# Tuning a minibinder against a methyl-accepting chemotaxis protein

The target is a bacterial methyl-accepting chemotaxis protein.

Target sequence: MSDFFPWKDHYATGIPSIDSQHRRLVGLINELFLAMKEGKGNDILGKVLHDLAAYTKTHFAHEEKLFAEHRYPKAAVHIREHQGLVQQVADVSKDLAAGKPVLTLRVMNLLKDWLNTHILGSDQAYAPFLRERGVQ

Starting binder: MDRLFEKAMKLLDENEEAEKMFEMLLDIEDDEKAKFMLNQYLKGILKNILKVIKKEEGLSEEEEKEFYKYAKNLIETILGDLEIAKEQRR

In silico complex, binder last:
């Protein structure tokens, strides 16, 4: 039914606060996908970008606070990845506002790449470290 | 078959000619003509994508029918993108 990026058990970091935030990103991805399947993806593109920007503020700040509190060894590399992702969202939003061609399908593919490389890659890498320290 | 829609989106995004056509059509003053031209062009590309998918995976008649539904809706999304870009240029 709603199933392009269904939440899968292996997506979980085992840290409930982080998993809750990751579920929100997966929800945004599915919202855009379903609208595109109905031919209406551009109707919600601005909303999705706005919500994504708000999501990055909340989620990245939460992770960065945890890294500082627990002295995560790879924090600097991870924070640089955050800065790049924030810049990607800012660039797309700027292009859209400037009337430059922004294809909804390209934004969809960007979000998929973000999920696979950052959420399912880099965020999984810190999971054992923070779990051992009791992060909930 | 959400996998078919995902594959169509990826193959279409990788198509440099489609991107160039979209950009050229931004400069056409007659919005309805630009939309018609883009629609016809994208139909051709998605028919070729369907041929690739059929050759790689084989598709039932029902799956082909669903692909055409997905293709129509993907085109409608892209036509909406063109409309927004044209309005913002004005």
């Amino acid at each position: 039914m709603s199933d392009f990026f269904p939440w899968k058990d292996h997506y979980a970091t085992g840290i409930p606060s982080i998993d809750s935030q990751h579920r929100r990103l997966v929800g945004l991805i599915n919202e855009l996908f379903l609208a595109m399947k109905e031919g209406k993806g551009n109707d919600i593109l601005g909303k999705v970008l706005h919500d994504l920007a708000a999501y990055t503020k909340t989620h990245f700040a939460h992770e960065e606070k945890l890294f500082a509190e627990h002295r995560y060894p790879k924090a600097a590399v991870h924070i640089r990845e955050h800065q790049g992702l924030v810049q990607q969202v800012a660039d797309v939003s700027k292009d859209l506002a400037a009337g430059k061609p922004v294809l909804t399908l390209r934004v969809m593919n960007l979000l998929k790449d973000w999920l696979n490389t950052h959420i399912l890659g880099s965020d999984q890498a810190y999971a054992p470290f923070l779990r051992e320290r009791g992060v909930q | 078959m959400d996998r078919l829609f995902e594959k169509a989106m990826k193959l279409l995004d990788e198509n440099e000619e489609a991107e160039k056509m979209f950009e050229m059509l931004l400069d056409i003053e007659d919005d309805e003509k630009a939309k018609f031209m883009l629609n016809q062009y994208l139909k051709g590309i998605l028919k070729n994508i369907l041929k690739v998918i059929k050759k790689e995976e084989g598709l039932s008649e029902e799956e082909e029918k669903e692909f055409y539904k997905y293709a129509k809706n993907l085109i409608e999304t892209i036509l909406g993108d063109l409309e927004i870009a044209k309005e913002q240029r004005r």

Every structure and outcome here comes from comparing computed models, not from measurement.

## Along binder helices 1 and 4

In binder helix 4, N73 lies against target K37, E38 and G39 and hydrogen-bonds to the K37 backbone, while I78 rests on target L105. How do N73H and I78N together change predicted affinity? They probably lower it, and the starting design stays. The candidate has no reliable modelled pose, so its contacts are unknown. Histidine may crowd the site, or asparagine may be too polar for L105.

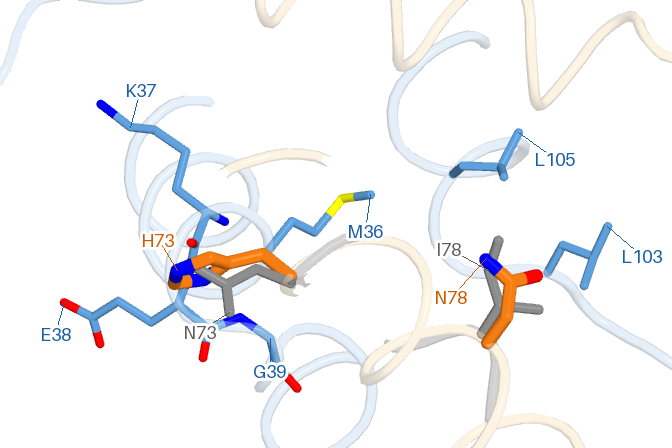
N73H and I78N, laid onto the earlier design's pose near target K37, G39 and L105, with old side chains gray, new ones orange and target residues blue. Here and below, any dashes link polar atoms that lie close in one sampled model; only those that persist from model to model count as bonds in the text.

Binder E6, in helix 1, touches target F4 and forms a salt bridge with target K112; A85, in helix 4, grazes target G99. Are E6L and A85S a help, a hindrance or neither for predicted binding? Neither, really, and they are dropped. L6 meets target F4 and F33, and S85 skims the target's G99 to V102 loop. The added nonpolar contact may simply offset the lost salt bridge.

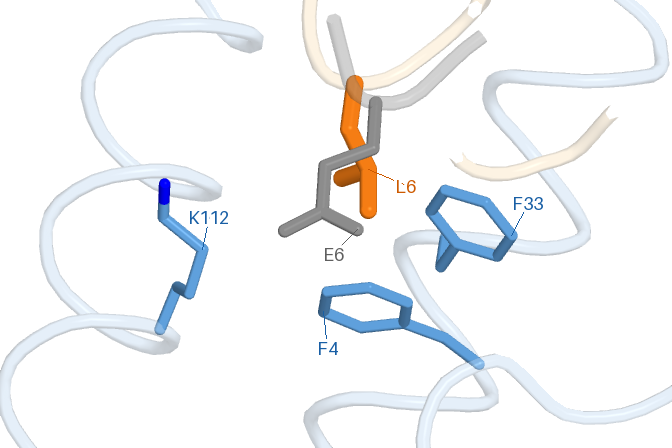
E6L beside target F4, F33 and K112.

Binder F5, in helix 1, nestles against target F33, M36 and K37, while G80 in helix 4 just reaches target N42. With F5I and G80L, does predicted affinity rise or fall? It falls, and no trustworthy pose emerges. Isoleucine may be a poor substitute for the broad aromatic ring, though G80L could share the blame.

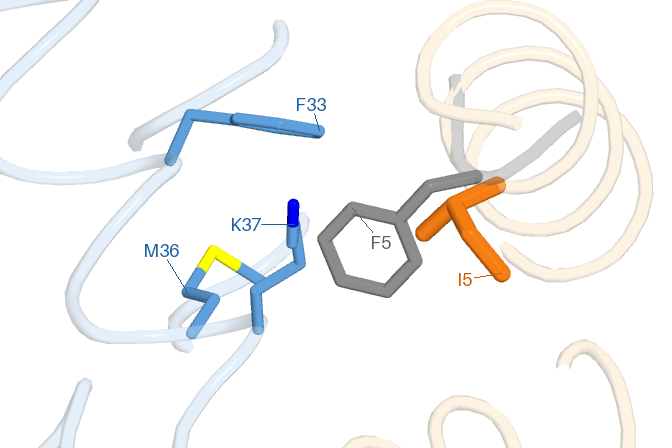
F5I beside target F33, M36 and K37.

Also in helix 1, binder M9 contacts target F33, M36 and M108, whereas K10 has no lasting partner. Would M9K with K10R be a step backward? Yes, predicted binding worsens, and the complex cannot be modelled with confidence. The likelier culprit is M9K, which would push a charge into a nonpolar patch.

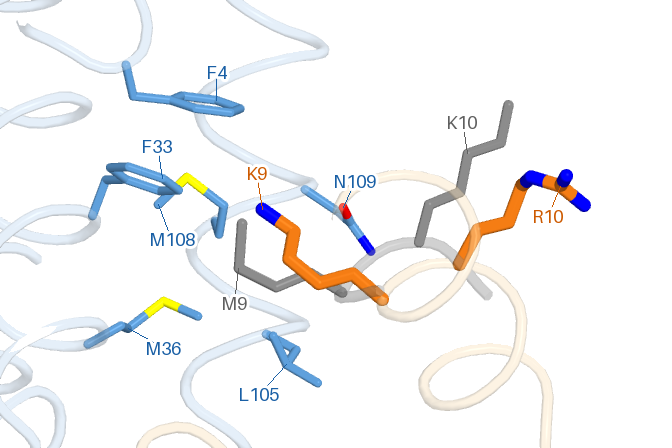
M9K and K10R near target F33, M36, L105 and M108.

Binder Q88, late in helix 4, touches target G99 and hydrogen-bonds to the backbone of target L96; G80 still only grazes target N42. Would G80Q and Q88I be worth keeping? Not especially; predicted binding barely changes, so the starting design remains the best design so far. Q80 leans on N42 and hydrogen-bonds to the backbone of target G39, while I88 keeps G99 but cannot make the bond to L96. Gain and loss may cancel.

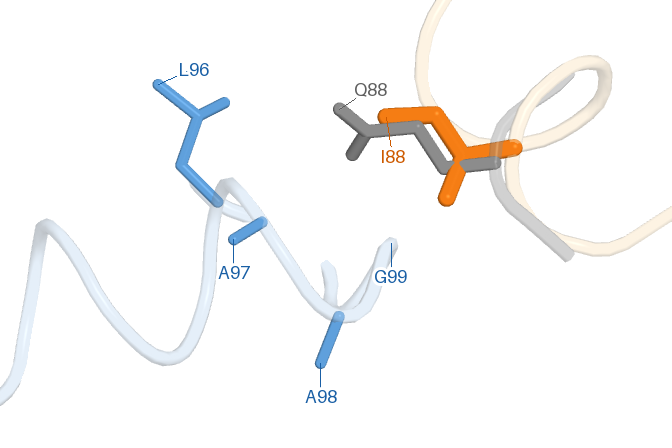
Q88I beside target L96, A97, A98 and G99.

## Around target K37 and the rim of the interface

Binder A18, in helix 2, makes no consistent target contact, and N73 still has its hold on target K37, E38 and G39. Should A18L and N73A go forward into affinity maturation? Yes; they are predicted to boost binding, and this becomes the best design so far. L18 reaches target L103, while A73 touches only K37. A new nonpolar contact and a less crowded helix 4 are both plausible reasons, and the pair cannot be separated here.

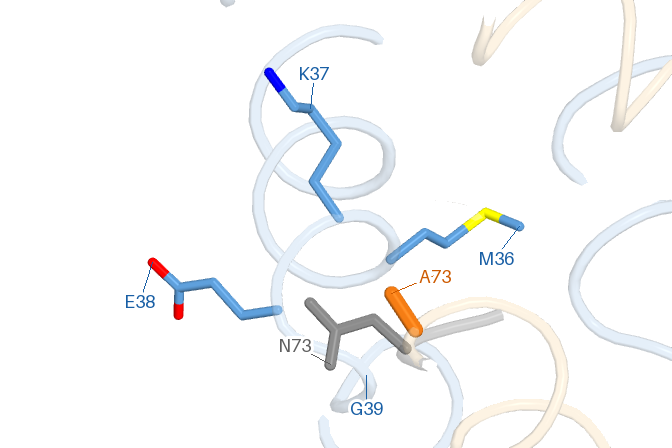
N73A beside target M36, K37, E38 and G39.

Neither binder K10 nor F67, in helix 4, steadily touches the target. What do K10R and F67Y do to predicted affinity? They probably leave it unchanged, and are set aside. The new side chains find no regular partners either, as might be expected of conservative swaps outside the contact surface.

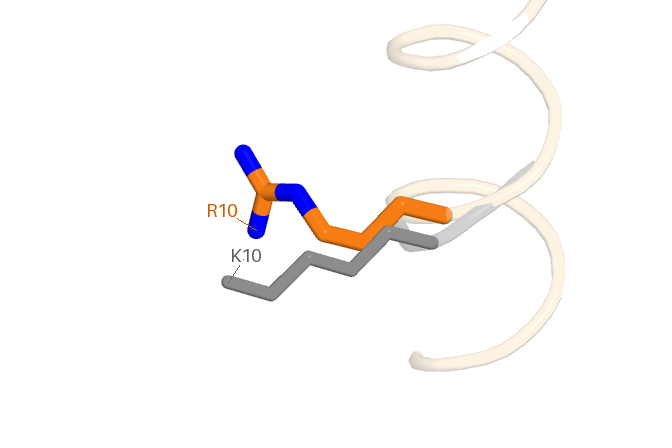
K10R, with no target residue close enough to be drawn.

M1, at the binder's N-terminus, also lacks a persistent target contact. What is your verdict on M1E? It is predicted neither to help nor to hinder, and is not kept. E1 only brushes target S2, presumably too lightly to matter.

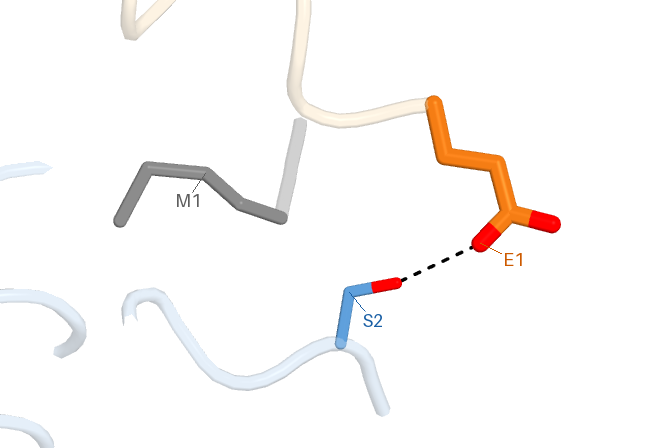
M1E near target S2, with the old binder laid onto the new pose.

Binder A73 now sits against target K37. Does the A73T candidate gain or lose affinity relative to the best design so far? It is predicted to lose affinity, so alanine stays. T73 still touches K37, but binder D2 loses its salt bridge to that lysine, binder F5 loses contact with it, and binder M9 leaves target F33. Threonine branches right beside the backbone, and that bulk may disturb the fit of neighboring helix 1.

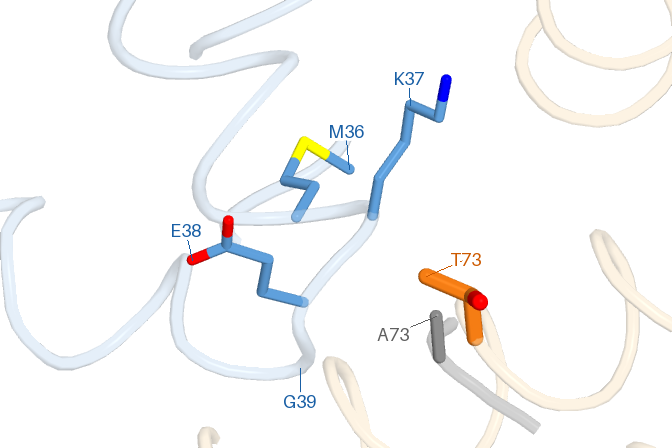
A73T beside target M36, K37, E38 and G39.

Binder L11, in helix 1, has no regular target partner, and I84 in helix 4 rests against target N42. Would L11E with I84K set the binder back? No, it is a predicted step forward and becomes the best design so far. E11 stays out of the interface, K84 keeps the N42 contact, and binder D81 now touches and hydrogen-bonds to N42. More polar surroundings may encourage that bond, though neither mutation can be credited alone.

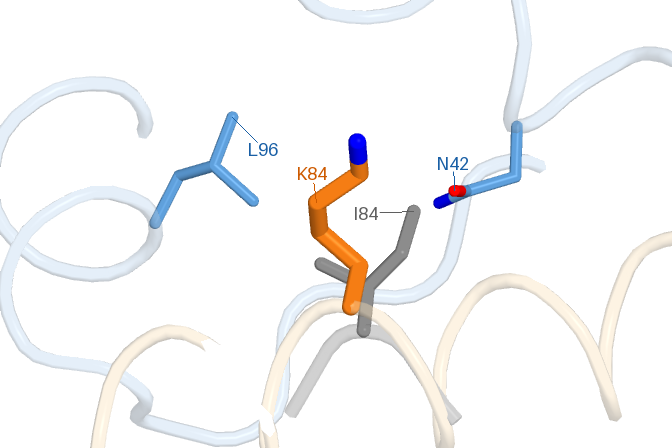
I84K near target N42 and L96.

## The binder's ends and its nonpolar contacts

Binder D2 touches target D3, F33 and K37, forming a salt bridge with K37 but sitting close to the like charge of D3. At the far end of helix 4, binder R89 lies on target G99 and hydrogen-bonds to its backbone. If D2G and R89M were adopted, would they earn their place? No, predicted binding declines sharply. G2 merely brushes target F4, M89 has no stable contact, and binder M9 shifts from target F33 and M36 to F4. Releasing both ends at once may let the binder slip.

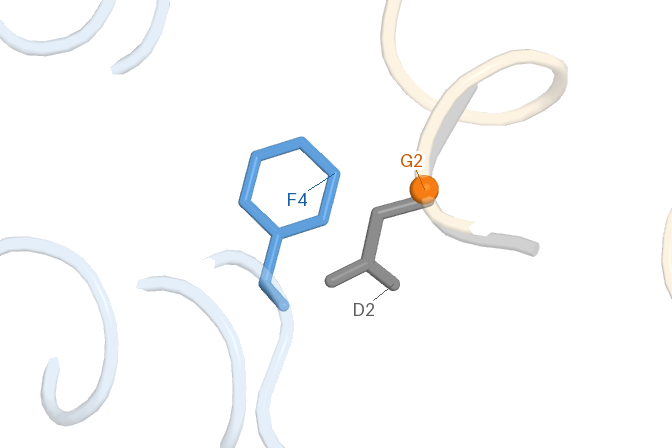
D2G near target F4, with the old binder laid onto the new pose.

Binder F5 covers target F33, M36 and K37, and F22 in helix 2 covers target P101 and L103. Do F5W and F22W belong in the next round? No; they appear to undermine predicted binding severely. W5 meets target F4 and F33 but gives up M36 and K37, and W22 retains only P101. Both sites may be shaped for phenylalanine, although either larger ring could cause most of the damage.

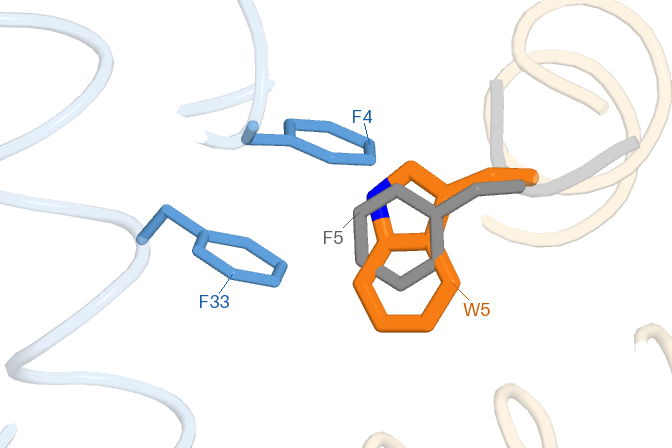
F5W near target F4 and F33, with the old binder laid onto the new pose.

Binder L74, in helix 4, makes only glancing contact with target M36. How does L74E change predicted affinity? It probably lowers it a great deal, and is discarded. E74 has no lasting target contact, and even distant binder R89 loses its packing against target G99. So light an original contact hardly explains the drop. The leucine may support the binder's own fold, or a charge may be costly beside nonpolar M36.

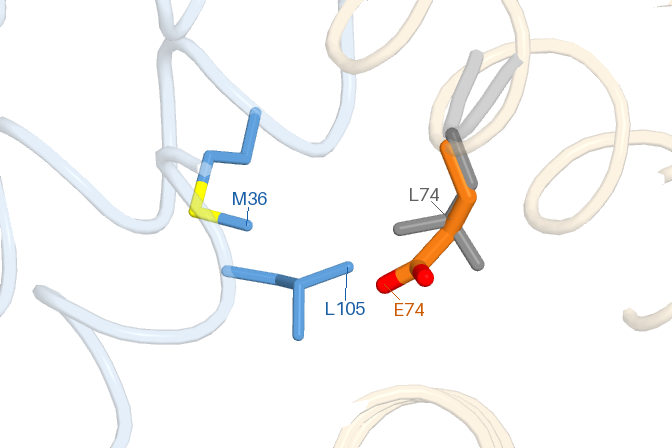
L74E near target M36 and L105.

In the best design so far, binder M1 grazes target D3. Is M1S a help, a hindrance or neither? A help, by prediction, and it becomes the best design so far. S1 has no consistent contact, but binder D2 is no longer close to the like charge of D3, and binder E6 settles against target F4. Since glutamate here made no difference in an earlier design, the benefit may be indirect, with a small, uncharged residue letting the terminus relax.

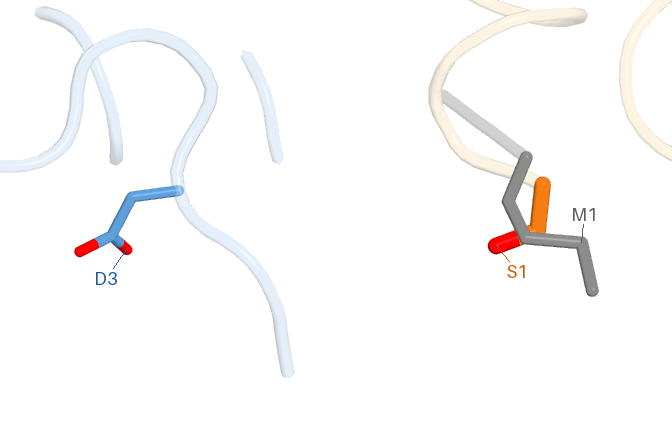
M1S near target D3.

## Charged positions and their neighbors

Binder D2 now hydrogen-bonds to target S2, touches target F33 and forms a salt bridge with target K37. Binder Y70, in helix 4, also rests on K37. Is affinity gained or lost with D2N and Y70D? It is predicted to be gained, making this the best design so far. N2 keeps only F33, and D70 takes over the salt bridge. A helix may present the charge more steadily than a loose terminus does, and asparagine, unlike the glycine tried earlier, preserves the F33 contact. The mutations may well work as a pair.

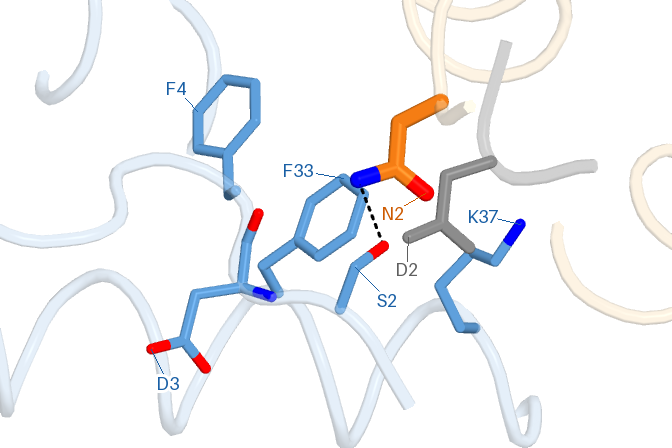
D2N among target S2, D3, F4, F33 and K37.

Binder K10 remains without a steady partner, while E19 in helix 2 forms a salt bridge with target R106. Would K10R with E19D be a step backward? No, in predicted binding it is more like standing still, and the pair is left out. D19 preserves the bridge. R10 now touches target N109 and forms a salt bridge with target D113, but it also approaches the positive charge of target K112, which may cancel the benefit.

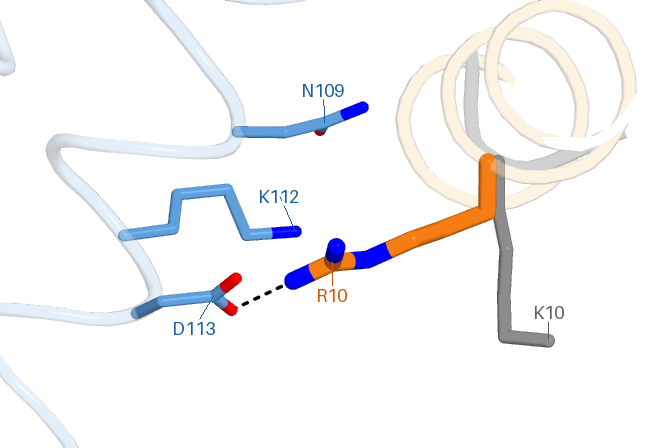
K10R near target N109, K112 and D113.

Binder L12, in helix 1, lies against target L105, and A73 against target K37. Would L12I and A73V be worth adopting? No, predicted binding declines with them. Each keeps its partner, but binder L18 loses target L103, binder E76 loses target G39, and binder D13 loses a backbone hydrogen bond with target R106. Valine branches as threonine does, which again suggests limited room at position 73, though L12I may contribute.

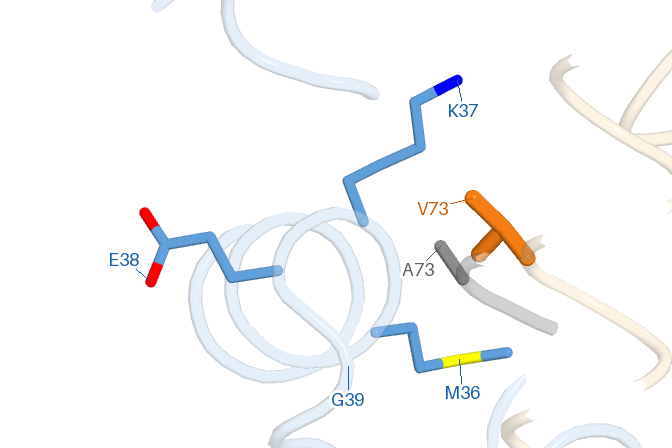
A73V beside target M36, K37, E38 and G39.

## What this target wants from a binder

The best design overall carries M1S, D2N, L11E, A18L, Y70D, N73A and I84K. Its interface is modelled with confidence, and its predicted binding is far better than that of the starting design.

Final binder: SNRLFEKAMKELDENEELEKMFEMLLDIEDDEKAKFMLNQYLKGILKNILKVIKKEEGLSEEEEKEFYKDAKALIETILGDLEKAKEQRR

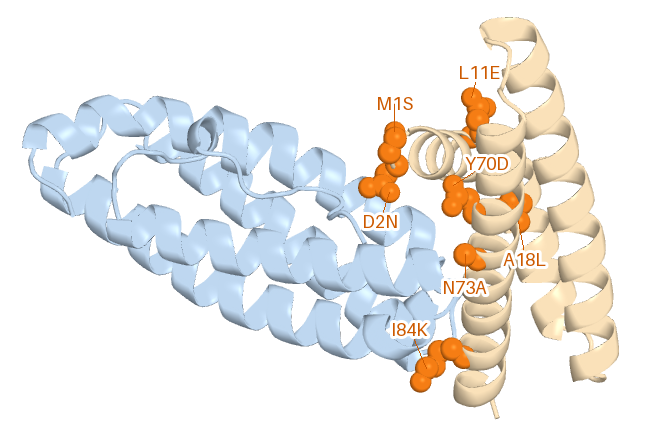
The final complex, with the target pale blue, the binder pale orange and side chains that differ from the start as orange spheres.

The predictions favor nonpolar side chains over two target patches. Binder F5 and M9 cover the region of target F33, M36 and M108. Binder L12, L18, F22, L26 and I78 cover target P101, L103 and L105. Binder L74 needs keeping too, despite its slight contact.

Around these patches, they favor acidic residues facing the target's positive charges: binder D70 for K37, D13 and E19 for R106, and E6 for K112, although position 6 tolerates leucine and position 19 aspartate. Along binder helix 4, T77, D81 and R89 supply hydrogen bonds to target G41, N42, T104 and G99. Alanine fares best at binder position 73, uncharged serine and asparagine suit positions 1 and 2, and the charged pair E11 and K84 is favored over the original nonpolar residues.

The clearest things to avoid, each predicted to hurt on its own, are threonine at binder position 73 and glutamate at 74. Paired mutations also caution against histidine or valine at 73, replacing the phenylalanines at 5 and 22, polar residues at 9 or 78, and stripping the contacts from positions 2 and 89 together.